User: The target is the core-binding domain of a XerD-like tyrosine recombinase from Lactococcus lactis subsp. lactis, and the binder is a 125-residue nanobody.

Target sequence: MKLPNEIDEYLASRNFSENTRSNYHYDLVSLQAFFEDKSLTTENLELYKIQISNLSPAAQRRKISSANQYLLFLY

Starting design: EVQLVESGGGLVQPGGSLRLSCAASGFGAIAFAMAWFRQAPGKEREGVSGIYTDSGSTYYADSVKGRFTISSDNAKNTVYLQMNSLRPEDTAVYYCARARPFATNLLSPSEMYYWGKGTLVTVSS

The two are predicted to dock like this:
């Protein structure tokens, strides 16, 4: 609702390797789904971190990194 | 485009006060944390104060607690640093910074993605 879906535009704007592009696409689709019915607030960003907290540390870092970069692209 | 413009720096005597402003433009509706950093000649950039602009939560380096106050005016997209009881060791270039969306330590420069150009504060008699 409040998070526009510009994932394809974002990925096209970067010169990522195919593996990075594929991983980021997967991560950003999940991010988009999480914010489908939530506003972008510090509180809801923390809830997203909690949702991914059962993943490996490396997966958490990748998801946070892709989410940071995408949100900076949007805003 | 995103811009951060600091103002309010200058020369002040020890014990004096200054108020720094950081006007932000080009930001969307997302709530971001903002912070002030400083860098004295020959030293590394250090965190001074941070604020989460949506919740109003504030954070301070130990060296400035009780003397400096960070605040924001969200309608104006502006963050302020009120600096009281200034000391010569507060002399530095002060930078406004915008944290990445998932930042958790607003005193760490590695969590900042956008920086202003800085404003000089000199505390000297």

How does the nanobody sit on the target?

Model: Every structure and binding effect here is a prediction, with no binder made or tested. Numbering runs sequentially along each chain, without an antibody scheme.

In CDR3, Phe102 lies against the target's helical residues Leu45, Tyr48, Lys49, Ile64, Ala67 and Asn68, while Pro101 covers target Asn68, Leu71 and Leu72. CDR1 reaches target Leu40, Leu71 and Tyr75, and CDR2 meets target Thr42.

User: What happens with the binder swaps D54R/R100T?

Model: Asp54 hydrogen-bonds to the backbone and side chain of target Thr42, and Arg100 rests on target Asn68. The variant is inferior by the score, so the starting design remains the template, meaning the best design so far. No reliable pose emerges. Losing the aspartate's hydrogen bonds may matter, but either swap could be responsible.

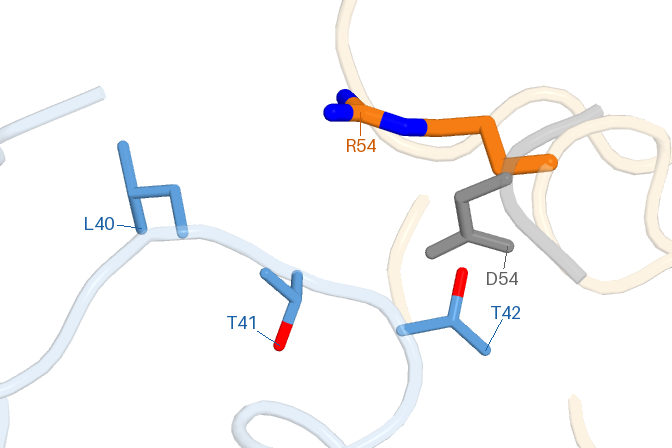
D54R near target Leu40, Thr41 and Thr42, with the old side chain gray, the new one orange and target residues blue. Only one of the repeated predictions is pictured each time, with dashes for its possible hydrogen bonds; only those that persist from model to model count as bonds in the text.

User: And I30S/A31V?

Model: Ile30 contacts target Leu40, Leu71 and Tyr75, while Ala31 grazes target Leu40 and Thr42. Predicted binding is essentially unchanged, and the template stays. Ser30 has no lasting contact, but Val31 meets target Met1 and Leu40, so one hydrophobic patch may compensate for the other.

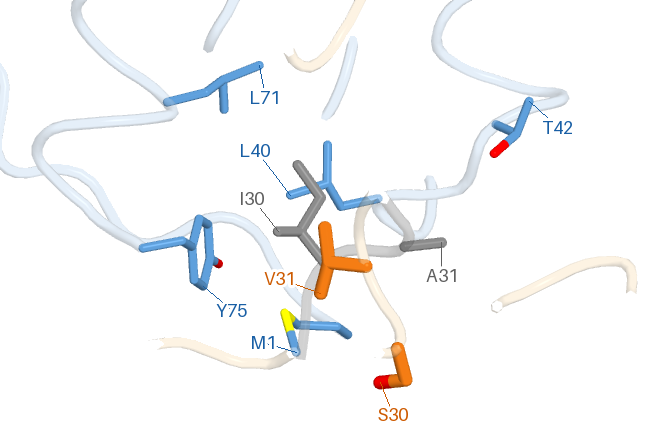
I30S/A31V with target Met1, Leu40, Thr42, Leu71 and Tyr75.

User: What about A29Y/P101I?

Model: Ala29 brushes target Tyr75, and Pro101 sits on target Asn68, Leu71 and Leu72. The pair is predicted to impair binding greatly. The nanobody cannot be placed with confidence, so contacts offer no explanation. Proline may hold CDR3 in shape, or the tyrosine may be too bulky.

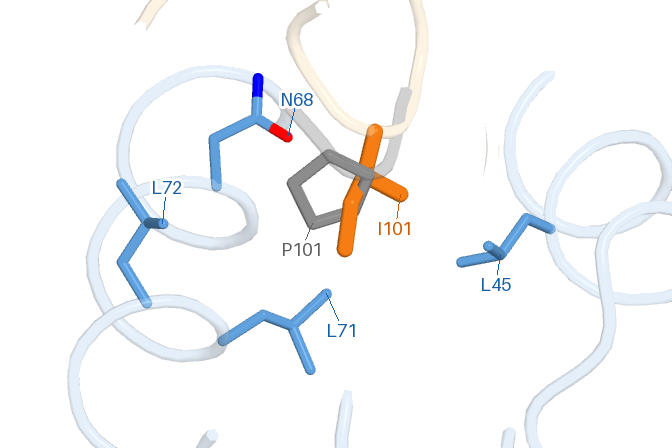
P101I beside target Leu45, Asn68, Leu71 and Leu72.

User: How does G28H/F102M fare?

Model: Gly28 hardly reaches target Tyr75, while Phe102 occupies the site around target Leu45, Tyr48 and Ile64. This variant is superior by the score and becomes the template. His28 rests against target Tyr75. Met102 keeps the ring's partners except Ala67 and adds a backbone hydrogen bond to target Lys49. Binder Phe32 also gains target Leu40 and Leu45, while binder Ile30 leaves Tyr75. Flexible methionine may fit the helices better, though the histidine could equally account for the gain.

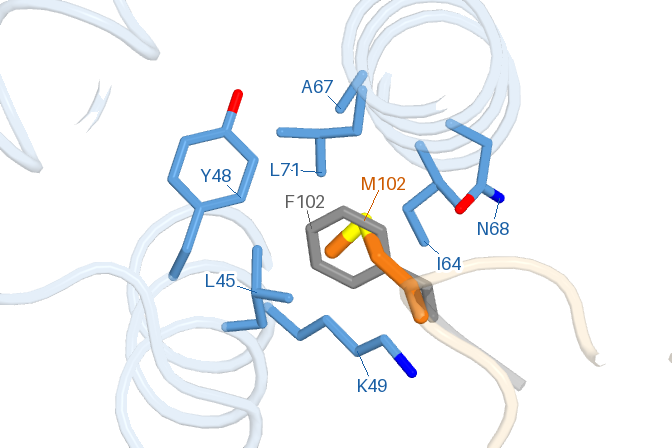
F102M among target Leu45, Tyr48, Lys49, Ile64 and Asn68.

User: What does F27Y/R100L do?

Model: In this template, Phe27 only skims target Tyr75, and Arg100 only skims target Asn68. Together the swaps are predicted to improve binding, and both are carried forward. Tyr27 and Leu100 each settle against those same partners. Firmer packing is a plausible cause, although the two contributions cannot be separated.

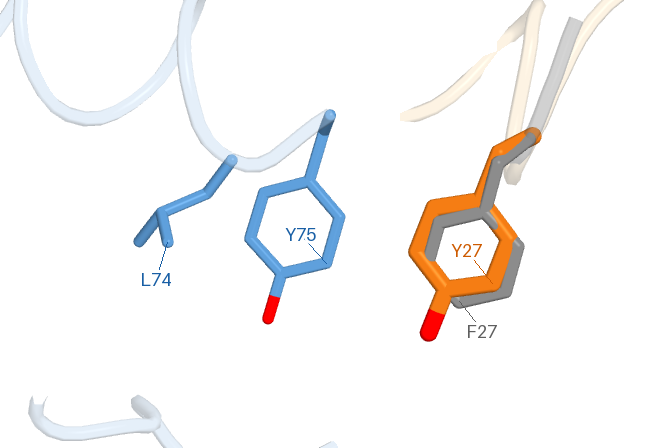
F27Y beside target Leu74 and Tyr75.

User: And Y113H alone?

Model: Tyr113 leans on target Leu72. By the score the variant is superior, making it the new template. His113 keeps that contact, and binder Met102 gains target Ala67. The smaller ring may let CDR3 seat more closely.

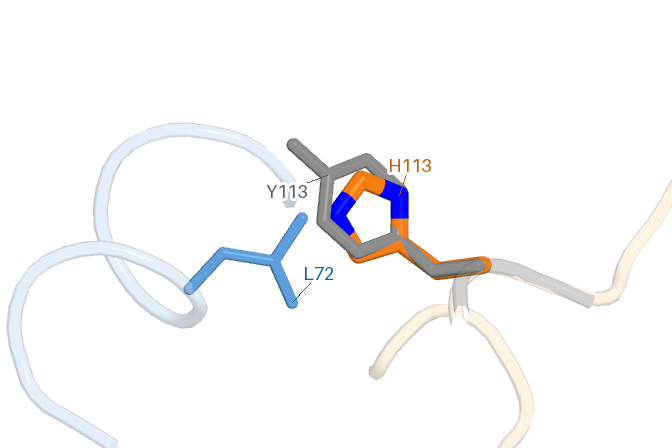
Y113H next to target Leu72.

User: What comes of F32I/H113R?

Model: Phe32 now spans target Met1, Leu40, Thr42 and Tyr75, and His113 touches target Leu72. The variant is far inferior by the score. Arg113 still reaches Leu72, but Ile32 has no stable partner. Binder Ala29 gains target Tyr75, yet binder His28 loses Met1 and Tyr75, and binder Arg98 loses a hydrogen bond to the Tyr75 backbone. The phenyl ring may organize this whole patch, though H113R could share the blame.

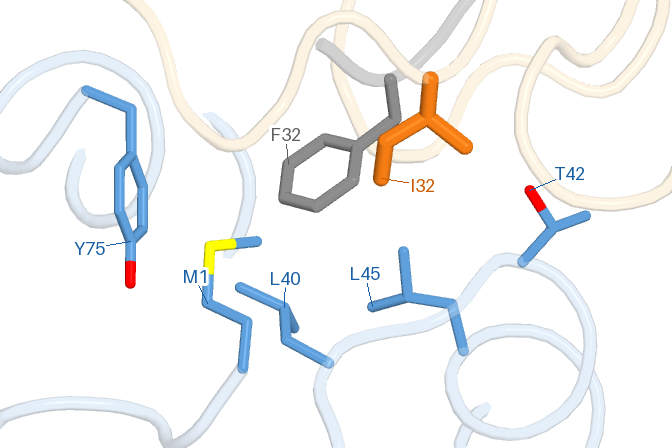
F32I with target Met1, Leu40, Thr42, Leu45 and Tyr75.

User: How about Y52I/L100Y?

Model: Tyr52 lies on target Thr42, and Leu100 on target Asn68. These swaps are predicted to impair binding. Both contacts survive, and Tyr100 adds target Leu72. However, binder His28 and Phe32 lose target Met1, and binder Asp54 packs less closely against Thr42. One of the new shapes may shift the neighbouring loops.

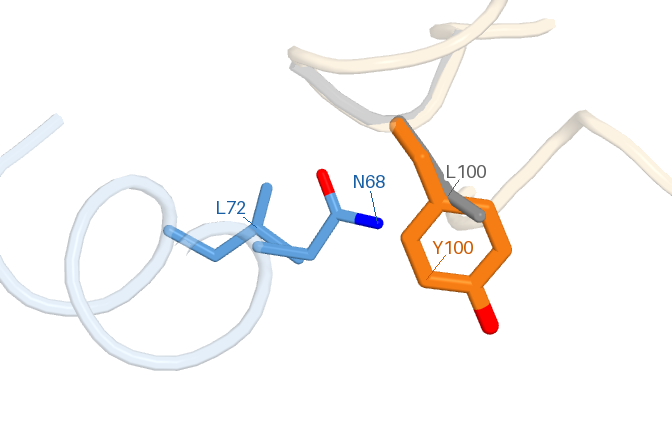
L100Y near target Asn68 and Leu72.

User: And L100W/Y114N?

Model: Leu100 contacts target Asn68, while Tyr114 just brushes target Leu72. The result is inferior to the template by the score. Trp100 covers both target residues, and Asn114 has no persistent contact. Binder Met102 loses target Ala67, and binder Thr104 loses target Lys49, which suggests that the large indole may displace the rest of CDR3. Y114N could also contribute.

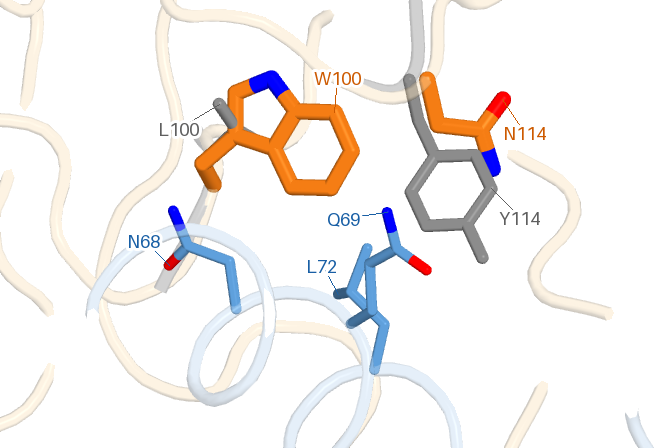
L100W/Y114N with target Asn68, Gln69 and Leu72.

User: What does L100Q do by itself?

Model: It replaces the leucine lying against target Asn68, and it is predicted to impair binding. Gln100 only grazes target Asn68 and Leu72, and binder Met102 loses target Ala67. An amide could in principle pair with asparagine, but compact nonpolar packing seems to serve better here.

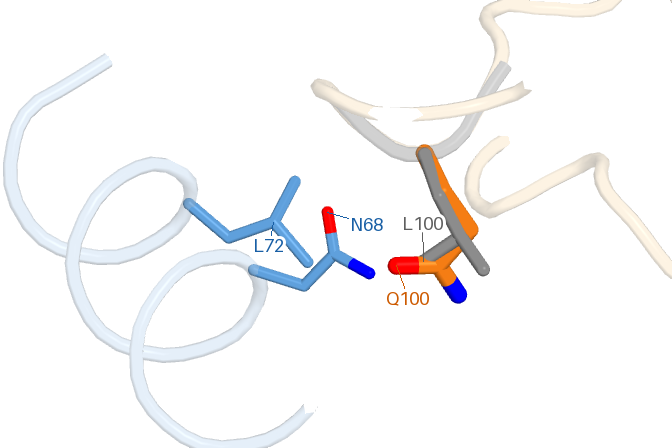
L100Q beside target Asn68 and Leu72.

User: What about L100T/P101S?

Model: Both original residues touch target Asn68, and Pro101 also covers target Leu71 and Leu72. By the score this variant is far inferior, and its pose is uncertain. Smaller polar residues would offer those leucines less hydrophobic surface and might loosen the loop. As with A29Y/P101I, a large drop accompanies the loss of proline, but neither variant isolates it.

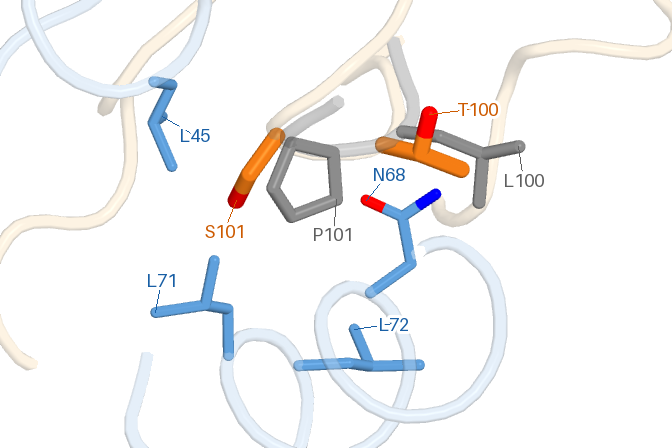
L100T/P101S with target Leu45, Asn68, Leu71 and Leu72.

User: How does F32H/H113L compare?

Model: Phe32 contacts target Met1, Leu40, Thr42 and Tyr75, and His113 meets target Leu72. The pair is predicted to impair binding severely. Leu113 retains its partner, but His32 merely skims target Leu40 and Thr42. Binder Ile30 picks up Leu40 and Tyr75, while binder Tyr27 and Arg98 lose their hold on Tyr75 and binder His28 leaves Met1. A smaller, more polar ring appears a poor substitute for phenylalanine, although the other swap may matter too.

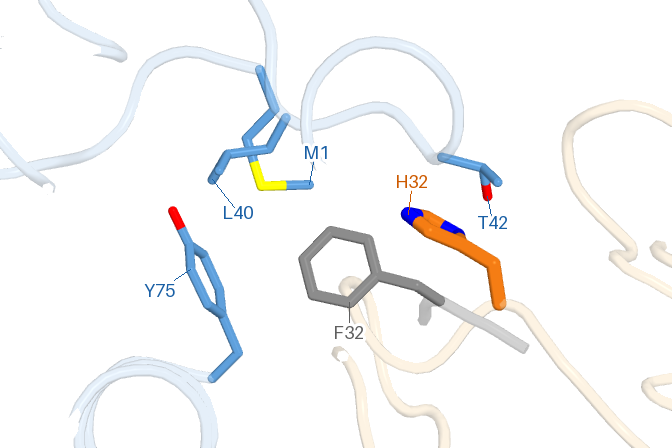
F32H among target Met1, Leu40, Thr42 and Tyr75.

User: And R98F/M102R?

Model: Arg98 hydrogen-bonds to the backbone of target Tyr75, and Met102 nestles among target Leu45, Tyr48, Lys49, Ile64, Ala67 and Asn68. The variant is far inferior by the score, with no dependable pose. Phenylalanine's side chain cannot donate that hydrogen bond, and arginine would bring positive charge into a largely nonpolar site beside a lysine. Either could explain the drop.

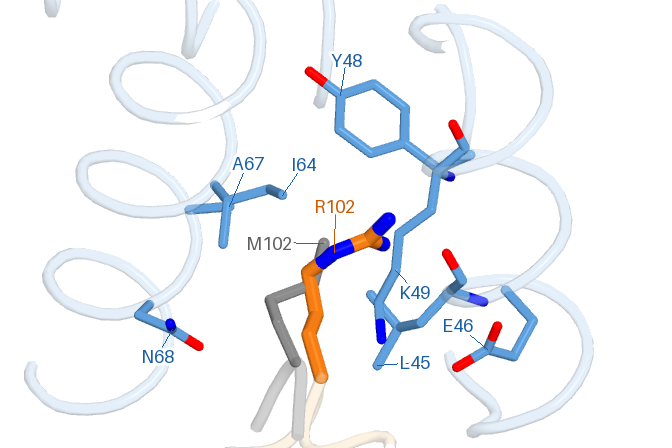
M102R laid onto the template's pose, with target Leu45, Tyr48, Lys49, Ile64 and Asn68.

User: What happens with D54Y?

Model: Asp54 sits against target Thr42 and hydrogen-bonds to its side chain and backbone. This swap alone is predicted to impair binding greatly. Tyr54 touches target Met1 instead, and binder Phe32 loses that residue. The short carboxylate probably supplies a hydrogen-bond geometry that a bulky ring cannot reproduce.

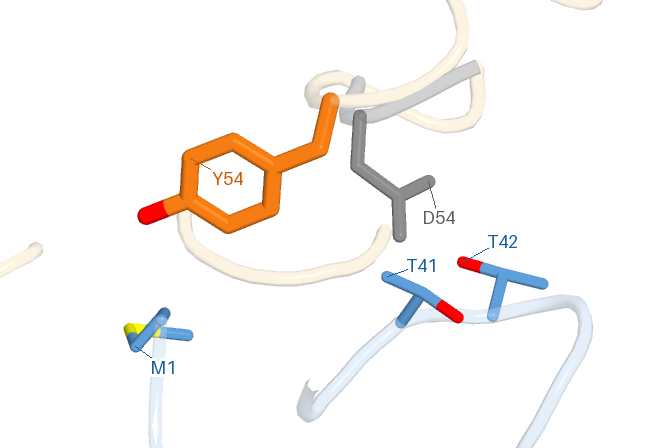
D54Y near target Met1, Thr41 and Thr42.

User: How about L100S?

Model: Leu100 rests on target Asn68. With serine there, the design is inferior by the score. Ser100 scarcely reaches Asn68, binder Pro101 loses it, and binder Met102 loses target Leu45. Serine seems too small to support the surrounding CDR3 packing.

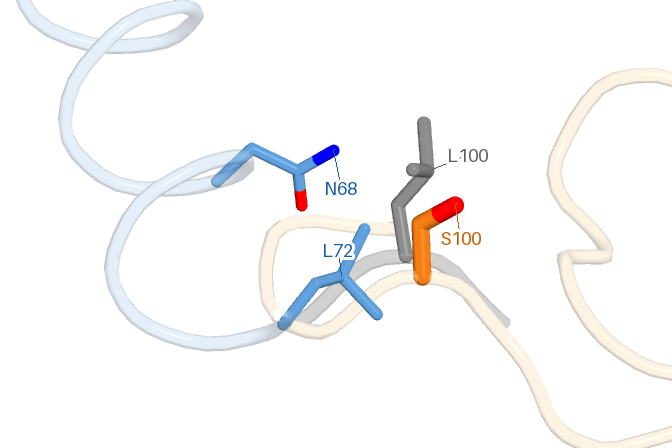
L100S with target Asn68 and Leu72.

User: What does F32V/R98E give?

Model: Phe32 covers target Met1, Leu40, Thr42 and Tyr75, and Arg98 bonds to that tyrosine's backbone. The variant is far inferior to the template by the score. Neither new residue holds a contact. Binder Ile30 gains target Leu40, Leu71 and Tyr75, but binder Tyr27 and His28 lose Tyr75 and Met1, respectively. Valine probably lacks the reach, and glutamate cannot stand in for arginine as a hydrogen-bond donor.

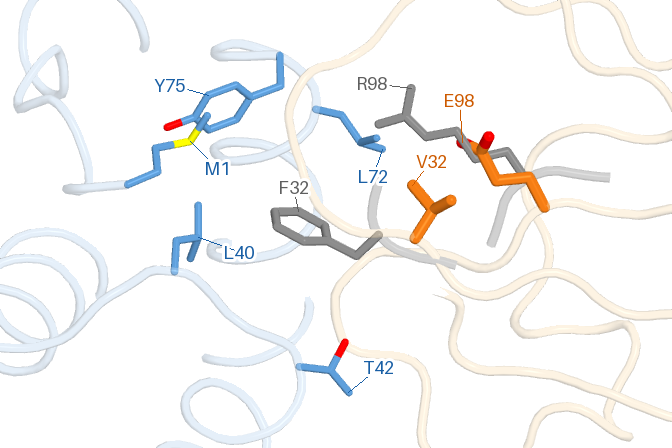
F32V/R98E with target Met1, Leu40, Thr42, Leu72 and Tyr75.

User: And T104D?

Model: Thr104 lies against target Lys49. The variant is about level by the score, so the template keeps threonine. Asp104 forms a salt bridge with Lys49 but also sits near target Glu46, and binder Met102 loses target Ala67. Repulsion and lost packing may cancel the attraction.

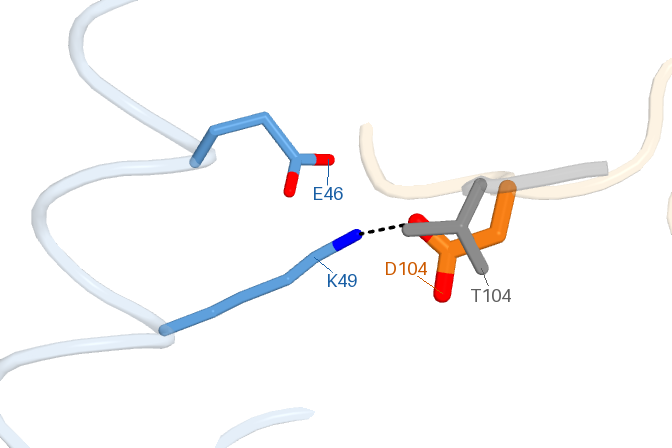
T104D beside target Glu46 and Lys49.

User: What about Y27V/F32I?

Model: Both rings touch target Tyr75, and Phe32 also meets target Met1, Leu40 and Thr42. Replacing them is predicted to impair binding sharply. Val27 has no stable contact, Ile32 only brushes target Thr42 and Leu45, and binder His28 loses Met1. Short branched side chains apparently cannot cover the surface that the rings do.

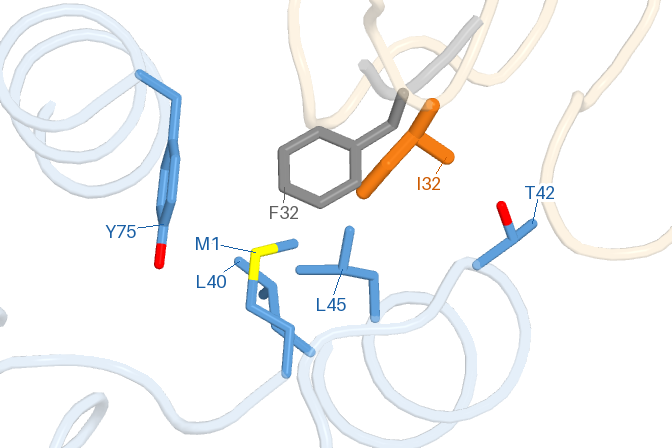
F32I near target Met1, Leu40, Thr42, Leu45 and Tyr75.

User: How does Y52R/D54S fare?

Model: Tyr52 and Asp54 both lie against target Thr42, with the aspartate supplying hydrogen bonds. By the score the variant is inferior. Arg52 only grazes target Thr42, Glu43 and Glu46, while binder Ser54 and Ser55 hydrogen-bond to Glu43. Binder Thr104 trades packing for a hydrogen bond with target Lys49, and binder Pro101 loses target Asn68. The new polar contacts seem not to repay the lost grip on Thr42.

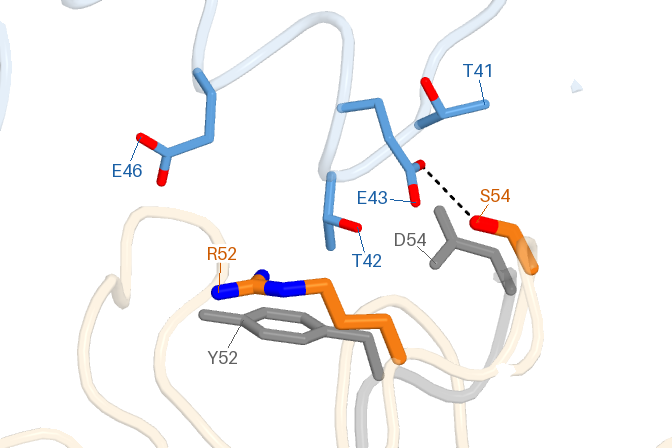
Y52R/D54S with target Thr41, Thr42, Glu43 and Glu46.

User: Which design is best overall?

Model: It is the template carrying F27Y/G28H/R100L/F102M/Y113H. It is far superior to the starting design by the score, and its interface is predicted with confidence.

Final design: EVQLVESGGGLVQPGGSLRLSCAASGYHAIAFAMAWFRQAPGKEREGVSGIYTDSGSTYYADSVKGRFTISSDNAKNTVYLQMNSLRPEDTAVYYCARALPMATNLLSPSEMHYWGKGTLVTVSS

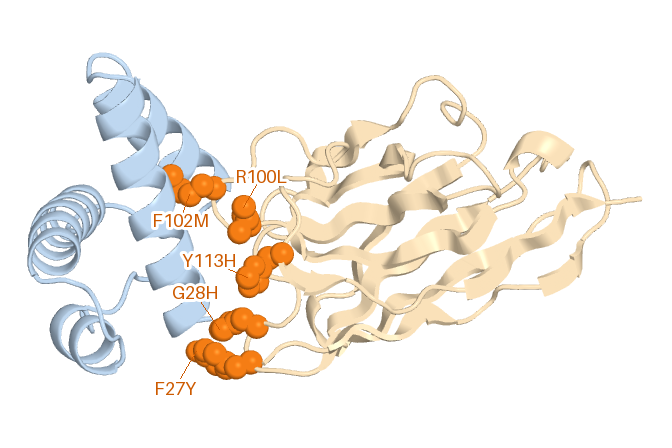
The whole final complex, with the target pale blue, the binder pale orange and side chains that differ from the start as orange spheres.

User: What does this target want from a binder?

Model: The predictions favor a mostly nonpolar CDR3 against the target's helices. That means flexible Met102 in the site around target Leu45, Tyr48 and Ile64, Pro101 over target Leu71 and Leu72, and a medium-sized Leu100 on target Asn68. At binder position 113, histidine is preferred to tyrosine against target Leu72.

Around the target's loop residues Met1, Leu40 and Tyr75, they favor the binder's rings Tyr27, His28 and Phe32, with Arg98 donating a hydrogen bond to the Tyr75 backbone. Every variant lacking Phe32 falls far behind, although each also carries another swap. At target Thr42, they favor a short hydrogen-bond acceptor, binder Asp54, with Tyr52 alongside.

The clearest things to avoid, from single swaps, are tyrosine at binder position 54 and glutamine or serine at 100. Paired swaps also argue against replacing Phe32, Arg98 or Pro101, putting large rings at 100, or placing a charge at 102. A salt bridge from position 104 brings no predicted gain, and added contacts are generally not favored when they cost the packing and hydrogen bonds already in place.